A tryptophan in a loop is the most distinctive residue of this site on a methyltransferase domain-containing protein from Alteromonadales. The binder is a 63-residue minibinder that meets the target with its strands and loops. All structures and binding effects described here come from computation rather than measurement.

Target sequence: MSFCQNWDNLYRASQHMSIWPWSVVVAASLRHTQLRNADENFRVLEVGCGAGANFPFFLSYCKNVYGIDGSEFIINQLKSRFPDIADTLFTGDFTQPWPFENDFDLIVDRGASVHNPTASIEKYLKQAFERLKPGGILLVTDWFSTTHSDYDKAPVSIDKYTKTGYTSGSFAEVGNVNFFDEPLIRNLVSAFEIISLTHGCDEDIASGHKHACWNMILRKPQHEK

Starting binder sequence: SKLKVRVLIVFDKDDGEEFIFVLISVFDENGRYKSSKNFDFEGDFGFDLDSDTEVEKFEFEVN

Predicted starting complex, target first:
């Protein structure tokens, strides 16, 4: 079960509904992709697009904006909110075969694939690699780190890296949470050129709680020989 | 009819330089997206998660 039904329930309750473009998506897209110079063929996909918080940013540069999310509820809301791109918004599990016929210049994964078991993430990454144009970018943010304090506090482990069943804190009722170490990341993304890989850690001094995550910018090699 | 306007301003500092990005998004009274327009200054936006990136958000209605 890669897509967690919990997210559909959260959206129906108007929870986890960001409406603002994420600054990390804005900065990375402008610095490391050709979005700023998009032509009529530039194509962007956001996996796990949720409420479409990034869509106004993408649409200010290009027309070909695609989204996929496992929640039928949120996708129907998005089609109503963004009628001009309704035909490129899909309900589906992006760790399963994709419904798209086109390849992408930019794929954005903002806190989305992290909510899947490790094997499902591997399948997704292989698809993302295949569906990127040569030189295209996969942007991945908010992959949690095994140094995150909650890594060791999960009531249930699906696999070594995938945890679930949290009843309190940031991960309550969000289903699966994958936590990554650097060796796992490098193995999973080995086909890509790593443009950037960063690890951030914020510690609350009073409690010692650490919030730790990875962000990365991955490129499909420009020349496949 | 009423419009909702959202203004996102991103301030980013890299190597002592300040870069500004502005996005103006317009929605109708039913929440439907109408348009968005960016004003960006070609510069070195960094991919970072630290406190060097500042974000301002404004939402207001226009009749």
């Amino acid at each position: 079960m890669s897509f967690c039904q919990n997210w559909d329930n959260l959206y129906r309750a108007s929870q986890h509904m960001s409406i603002w473009p994420w600054s990390v998506v804005v900065a990375a897209s402008l610095r490391h992709t050709q979005l700023r110079n998009a032509d009529e063929n530039f194509r962007v996909l956001e996996v796990g697009c949720g409420a479409g918080a990034n869509f106004p940013f993408f649409l200010s540069y290009c027309k070909n904006v695609y989204g996929i999310d496992g929640s039928e509820f949120i996708i129907n809301q998005l089609k109503s909110r963004f009628p001009d791109i309704a035909d490129t918004l899909f309900t589906g599990d992006f760790t399963q075969p994709w419904p798209f016929e086109n390849d992408f210049d930019l794929i954005v994964d903002r806190g989305a694939s992290v909510h899947n078991p490790t094997a499902s993430i591997e399948k997704y990454l292989k698809q993302a690699f295949e569906r990127l144009k040569p030189g295209g970018i996969l942007l991945v943010t908010d992959w949690f780190s095994t140094t995150h304090s909650d890594y060791d506090k999960a009531p249930v482990s699906i696999d070594k890296y995938t945890k679930t069943g949290y009843t309190s804190g940031s991960f309550a009722e969000v289903g699966n949470v994958n936590f990554f170490d650097e060796p796992l990341i490098r193995n999973l993304v080995s086909a890509f050129e790593i443009i950037s890989l960063t690890h951030g850690c914020d510690e609350d001094i009073a409690s010692g709680h650490k919030h730790a995550c990875w962000n990365m910018i991955l490129r499909k090699p420009q020349h496949e020989k | 009819s009423k419009l909702k306007v959202r203004v996102l301003i991103v301030f980013d500092k890299d190597d002592g330089e300040e870069f500004i990005f502005v996005l103006i998004s317009v929605f109708d009274e039913n929440g439907r997206y109408k348009s968005s327009k960016n004003f960006d200054f070609e510069g070195d936006f960094g991919f970072d998660l630290d406190s060097d990136t500042e974000v301002e958000k404004f939402e207001f209605e226009v009749n």

Each design mutates the binder and is compared with the parent sequence, the best found up to that point.

## Design 1: S36F

S36F probably impairs predicted binding. In strand 3, the binder's Ser36 rests on target Pro56 and hydrogen-bonds to its backbone. Phenylalanine cannot make that bond and lies against target Ser60 instead, while binder Asn38 loses its hydrogen bond to target Tyr61. New polar contacts with target Arg31 apparently do not compensate.

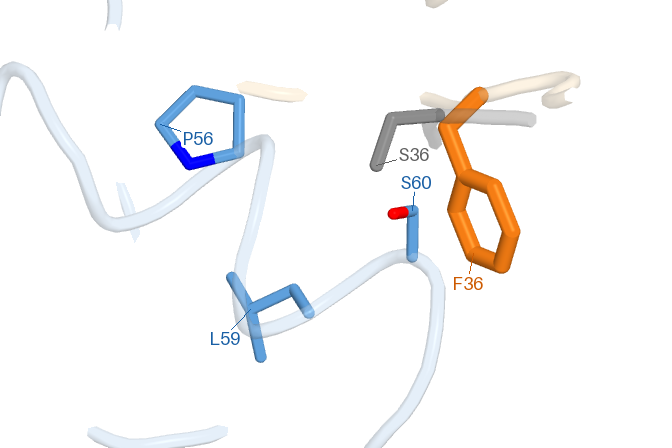
The S36F mutation, with the old side chain gray, the new one orange and target Pro56, Leu59 and Ser60 blue. These views use one predicted model apiece and draw its polar contacts as dashes; only those that persist from model to model count as bonds in the text.

## Design 2: F41D and K57M

Together, F41D and K57M lower the predicted affinity. Binder position 41 gives up a faint contact with target Arg36, and methionine at 57 lies against target Trp20 as lysine did. The contacts do not explain the loss, and neither mutation can be blamed alone.

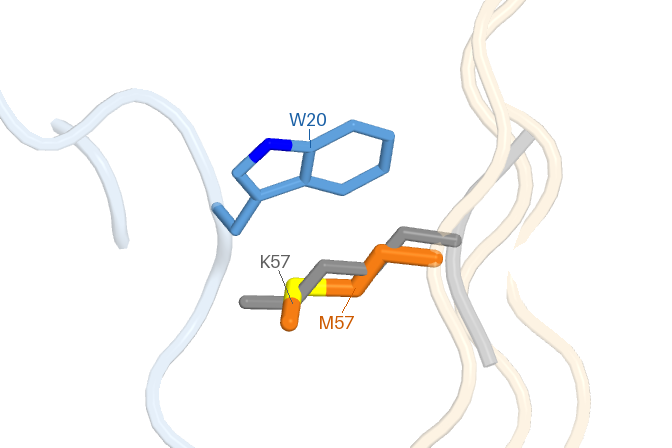
The K57M mutation beside target Trp20.

## Design 3: Y33D and F47H

For the variant with Y33D and F47H, computed affinity is similar to that of the parent sequence. Binder Asp33 keeps the backbone hydrogen bond to target Arg81 and the contact with Phe82, but not those with Pro56 and Leu59. Binder His47 loses the phenylalanine's contacts with target Val24, Ala28 and Ile217. The pose shifts, and new contacts from binder Val10 and Asp12 may offset these losses. Neither mutation is kept.

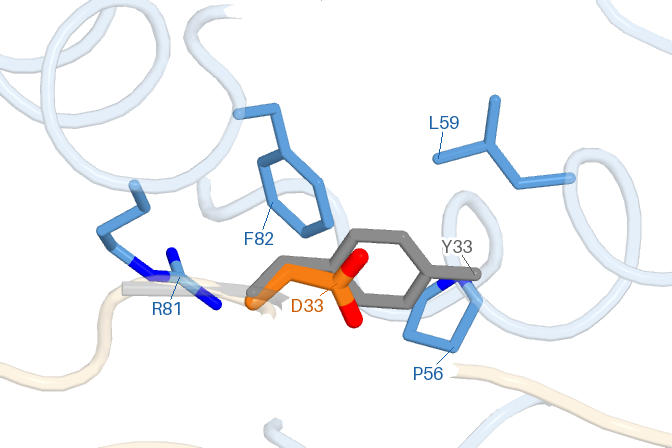
The Y33D mutation with target Pro56, Leu59, Arg81 and Phe82.

## Design 4: F41G

One would expect the F41G variant to bind about as tightly as the parent sequence, which is retained. The binder's Phe41 only grazes target Arg36, so its ring probably contributes little.

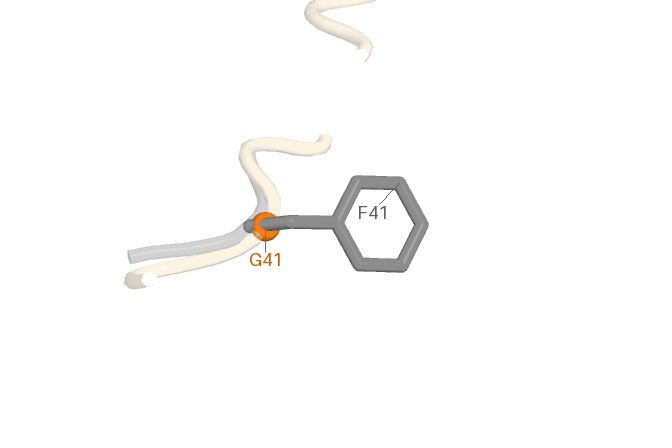
The F41G mutation, with no target residue near enough to draw.

## Design 5: L23K

With L23K, modelled target engagement is greatly reduced. The binder's Leu23, in strand 2, sits against target Pro56 and Phe57, whereas the lysine variant cannot be placed reliably. Burying a charge on this nonpolar patch is the likely cost.

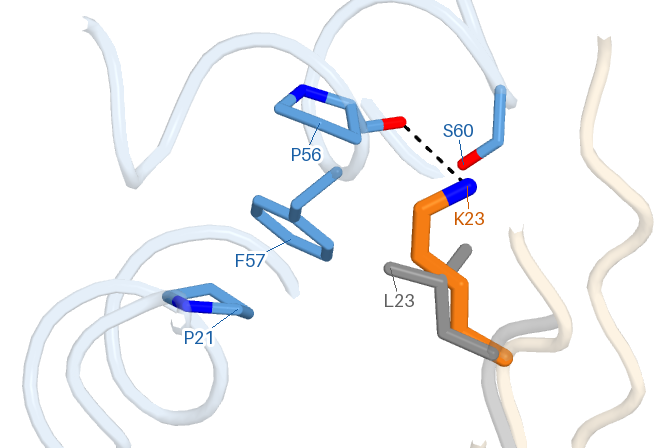
The L23K mutation with target Pro21, Pro56, Phe57 and Ser60.

## Design 6: F19K and K37E

If F19K and K37E are made, the binder is predicted to bind better, and both are carried forward. Binder position 19 has no lasting target contact before or after, and position 37 only brushes target Ser60 in either form. Binder Asp40 even loses its hydrogen bond to target Tyr61. The contacts leave the gain unexplained, and the credit belongs to the pair.

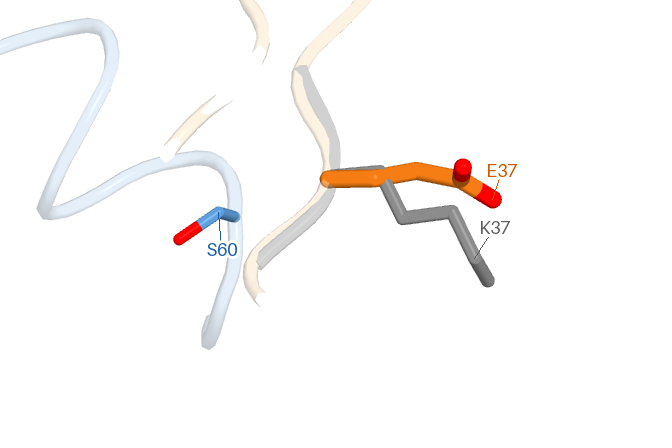
The K37E mutation beside target Ser60.

## Design 7: R6Y

R6Y probably makes no difference to predicted binding and is not adopted. In the binder's strand 1, tyrosine lies against target Ile19 and Trp20 just as arginine does, which suggests that contact surface matters more here than charge.

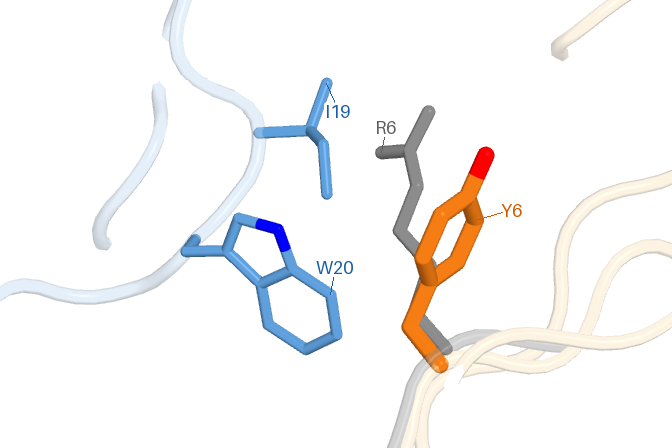
The R6Y mutation with target Ile19 and Trp20.

## Design 8: K57G

K57G lowers this binder's computed affinity. Its Lys57, in strand 4, lies against target Trp20, which glycine scarcely reaches. The lysine's methylene groups presumably provide useful cover for the indole ring.

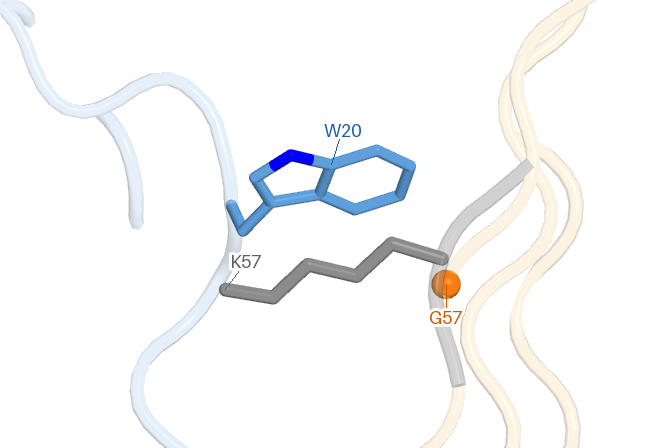
The K57G mutation beside target Trp20.

## Design 9: F27M and D44L

For the variant with F27M and D44L, predicted affinity is far lower than for the parent sequence. Binder Phe27 has only marginal contact with target Pro56 and Arg81, as does binder Asp44 with target Arg36, yet no dependable pose emerges once they change. Either mutation might disturb the binder's own structure, but the contacts do not settle this.

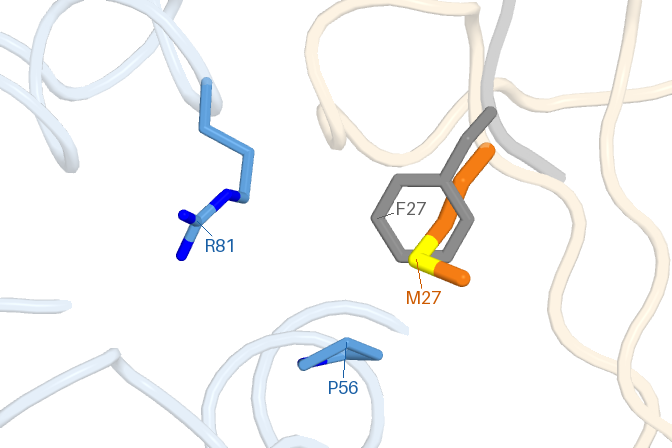
The F27M mutation, overlaid on the earlier design's pose, with target Pro56 and Arg81.

## Design 10: S25A

One would expect the S25A variant to bind much more weakly than the parent sequence. The binder's Ser25, in strand 2, only skims target Pro56. Alanine makes no stable contact, and the binder adopts a different pose. So light a contact does not explain why removing a hydroxyl costs so much.

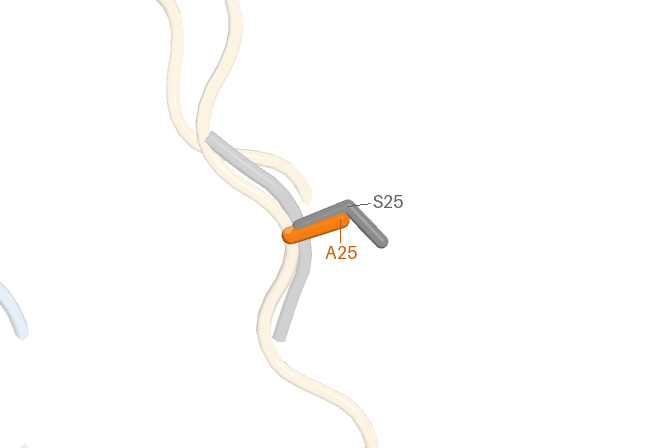
The S25A mutation with the binders superimposed and no target residue near enough to draw.

## Design 11: K57R

With K57R, modelled engagement is comparable to that of the parent sequence, so lysine stays. Arginine preserves the contact with target Trp20, consistent with a position served by a long, positively charged side chain.

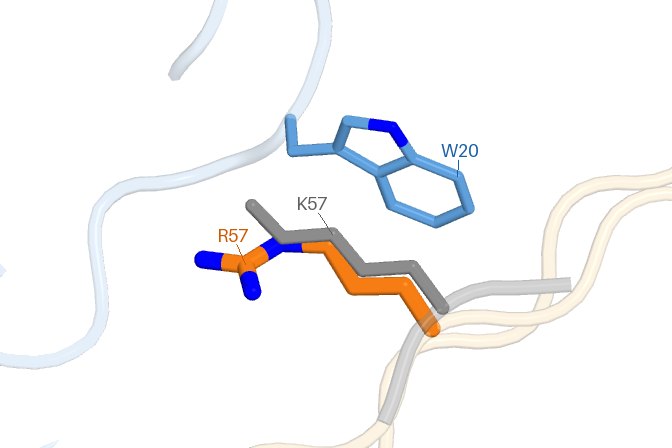
The K57R mutation beside target Trp20.

## Design 12: L8V

If L8V is made, the binder is predicted to bind less well. Valine in strand 1 still meets target Trp20 and Pro21, and binder Ser36 and Glu59 gain contacts, so no lost partner accounts for the result. The shorter, beta-branched side chain may simply fill the space less snugly.

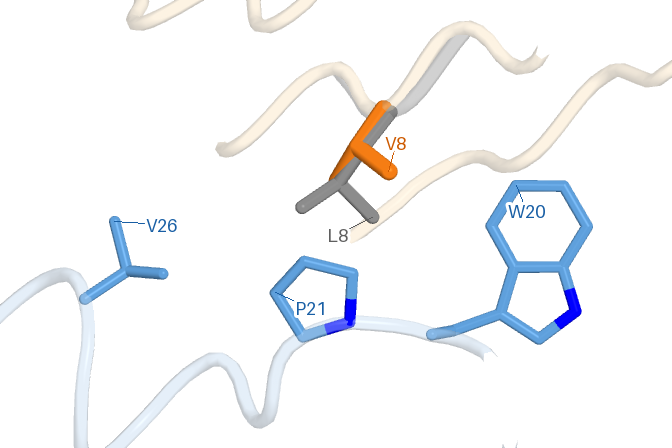
The L8V mutation with target Trp20, Pro21 and Val26.

## Design 13: Y33R

For Y33R, the prediction is a severe impairment. The binder's Tyr33 reaches from a loop to target Pro56, Leu59 and Phe82 and shares a backbone hydrogen bond with target Arg81. The arginine variant has no trustworthy pose. Since aspartate is tolerated here alongside F47H, the cause may be less the missing ring than a long, positive side chain near target Arg81.

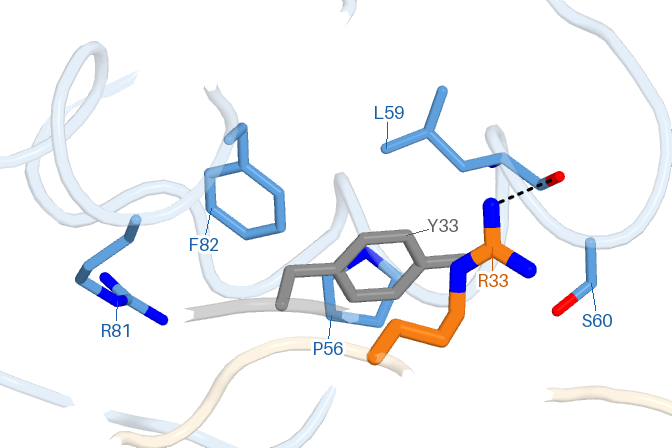
The Y33R mutation with target Pro56, Leu59, Ser60, Arg81 and Phe82.

## Design 14: D48E

D48E leaves predicted affinity essentially unchanged and is not kept. In a binder loop, Asp48 forms a salt bridge with target Arg31 and a hydrogen bond to target His32, and glutamate holds neither. These interactions seem to add little, perhaps because water competes for them.

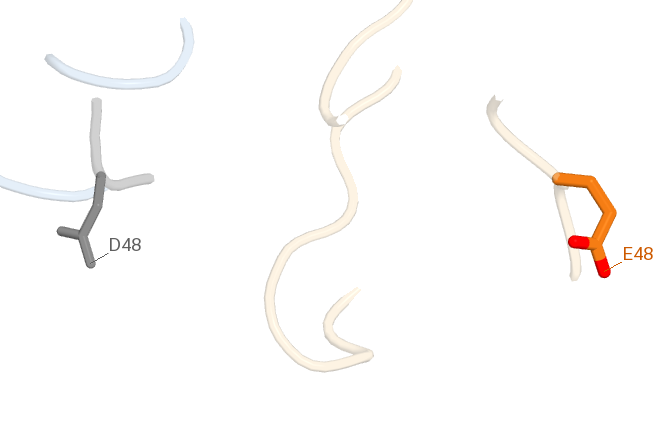
The D48E mutation with the binders superimposed and no target residue near enough to draw.

## Design 15: G46M and V55Y

For the variant with G46M and V55Y, computed affinity is far below that of the parent sequence. Binder Gly46 lies just within reach of target Ala27, Leu30, Arg31 and Arg36, and binder Val55 grazes target Ser23. The variant sits differently, with neither new residue holding a contact. Added bulk at either position may obstruct the original fit.

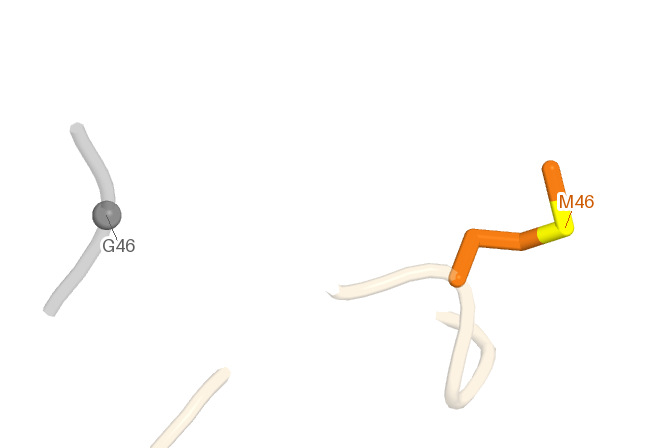
The G46M mutation with the binders superimposed and no target residue near enough to draw.

## Design 16: S36N

One would expect the S36N variant to bind more weakly than the parent sequence. Asparagine hydrogen-bonds to the target backbone at Leu59 instead of Pro56 and leans on Ser60. Binder Phe21 loses target Phe57 and Tyr61, and binder Leu23 loses target Pro56. As with S36F, a side chain larger than serine seems to fit poorly.

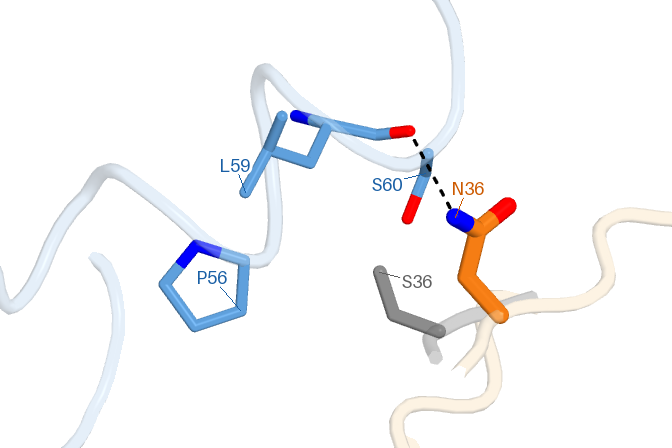
The S36N mutation with target Pro56, Leu59 and Ser60.

## Design 17: F21Y

With F21Y, modelled engagement improves, and the mutation is kept. The binder's strand 2 ring still meets target Val26 and Leu30 but exchanges Phe57 and Tyr61 for Ala27. Binder Val10 and Asp12 gain contacts along the same target helix, at Val26, Ala27 and Arg31, while binder Asn38 releases target Ser60. Closer seating on this helix plausibly outweighs the losses.

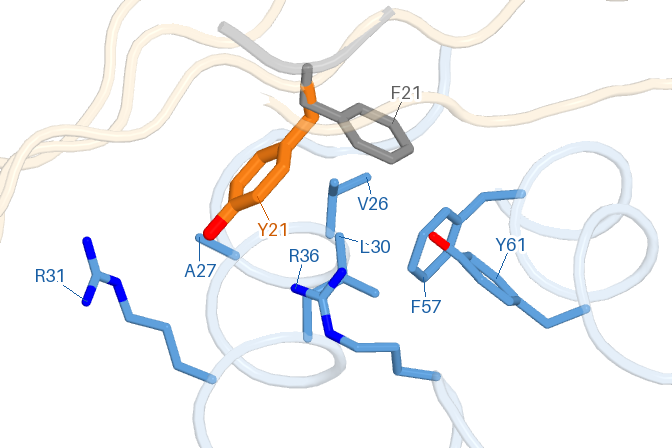
The F21Y mutation with target Val26, Ala27, Leu30, Arg31, Arg36, Phe57 and Tyr61.

## The resulting design

The best design carries F19K, K37E and F21Y. It is predicted to bind far better than the starting sequence, and its interface is modelled with confidence.

Final binder sequence: SKLKVRVLIVFDKDDGEEKIYVLISVFDENGRYKSSENFDFEGDFGFDLDSDTEVEKFEFEVN

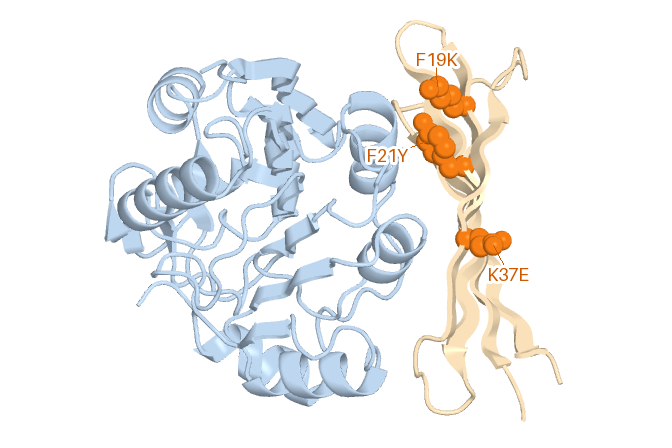
The whole final complex, with the target pale blue, the binder pale orange and side chains that differ from the start as orange spheres.

The predictions favor a binder that covers the target's nonpolar residues with well-fitted side chains. Around target Trp20, this means leucine rather than valine at binder position 8, lysine or arginine at 57, and arginine or tyrosine at 6. Binder Leu23 suits target Pro56 and Phe57, and tyrosine is preferred to phenylalanine at 21, against target Val26, Ala27 and Leu30. Binder Tyr33 covers target Leu59 and Phe82, while the binder's small Ser36 hydrogen-bonds to the target backbone. Binder Lys19 and Glu37 are favored as a pair, for reasons that remain unclear.

The predictions disfavor lysine at binder position 23, arginine at 33, larger residues at 36 and glycine at 57. They also argue for keeping the binder's Ser25 and for avoiding F27M with D44L and G46M with V55Y, since positions that hardly touch this target are not necessarily free to change.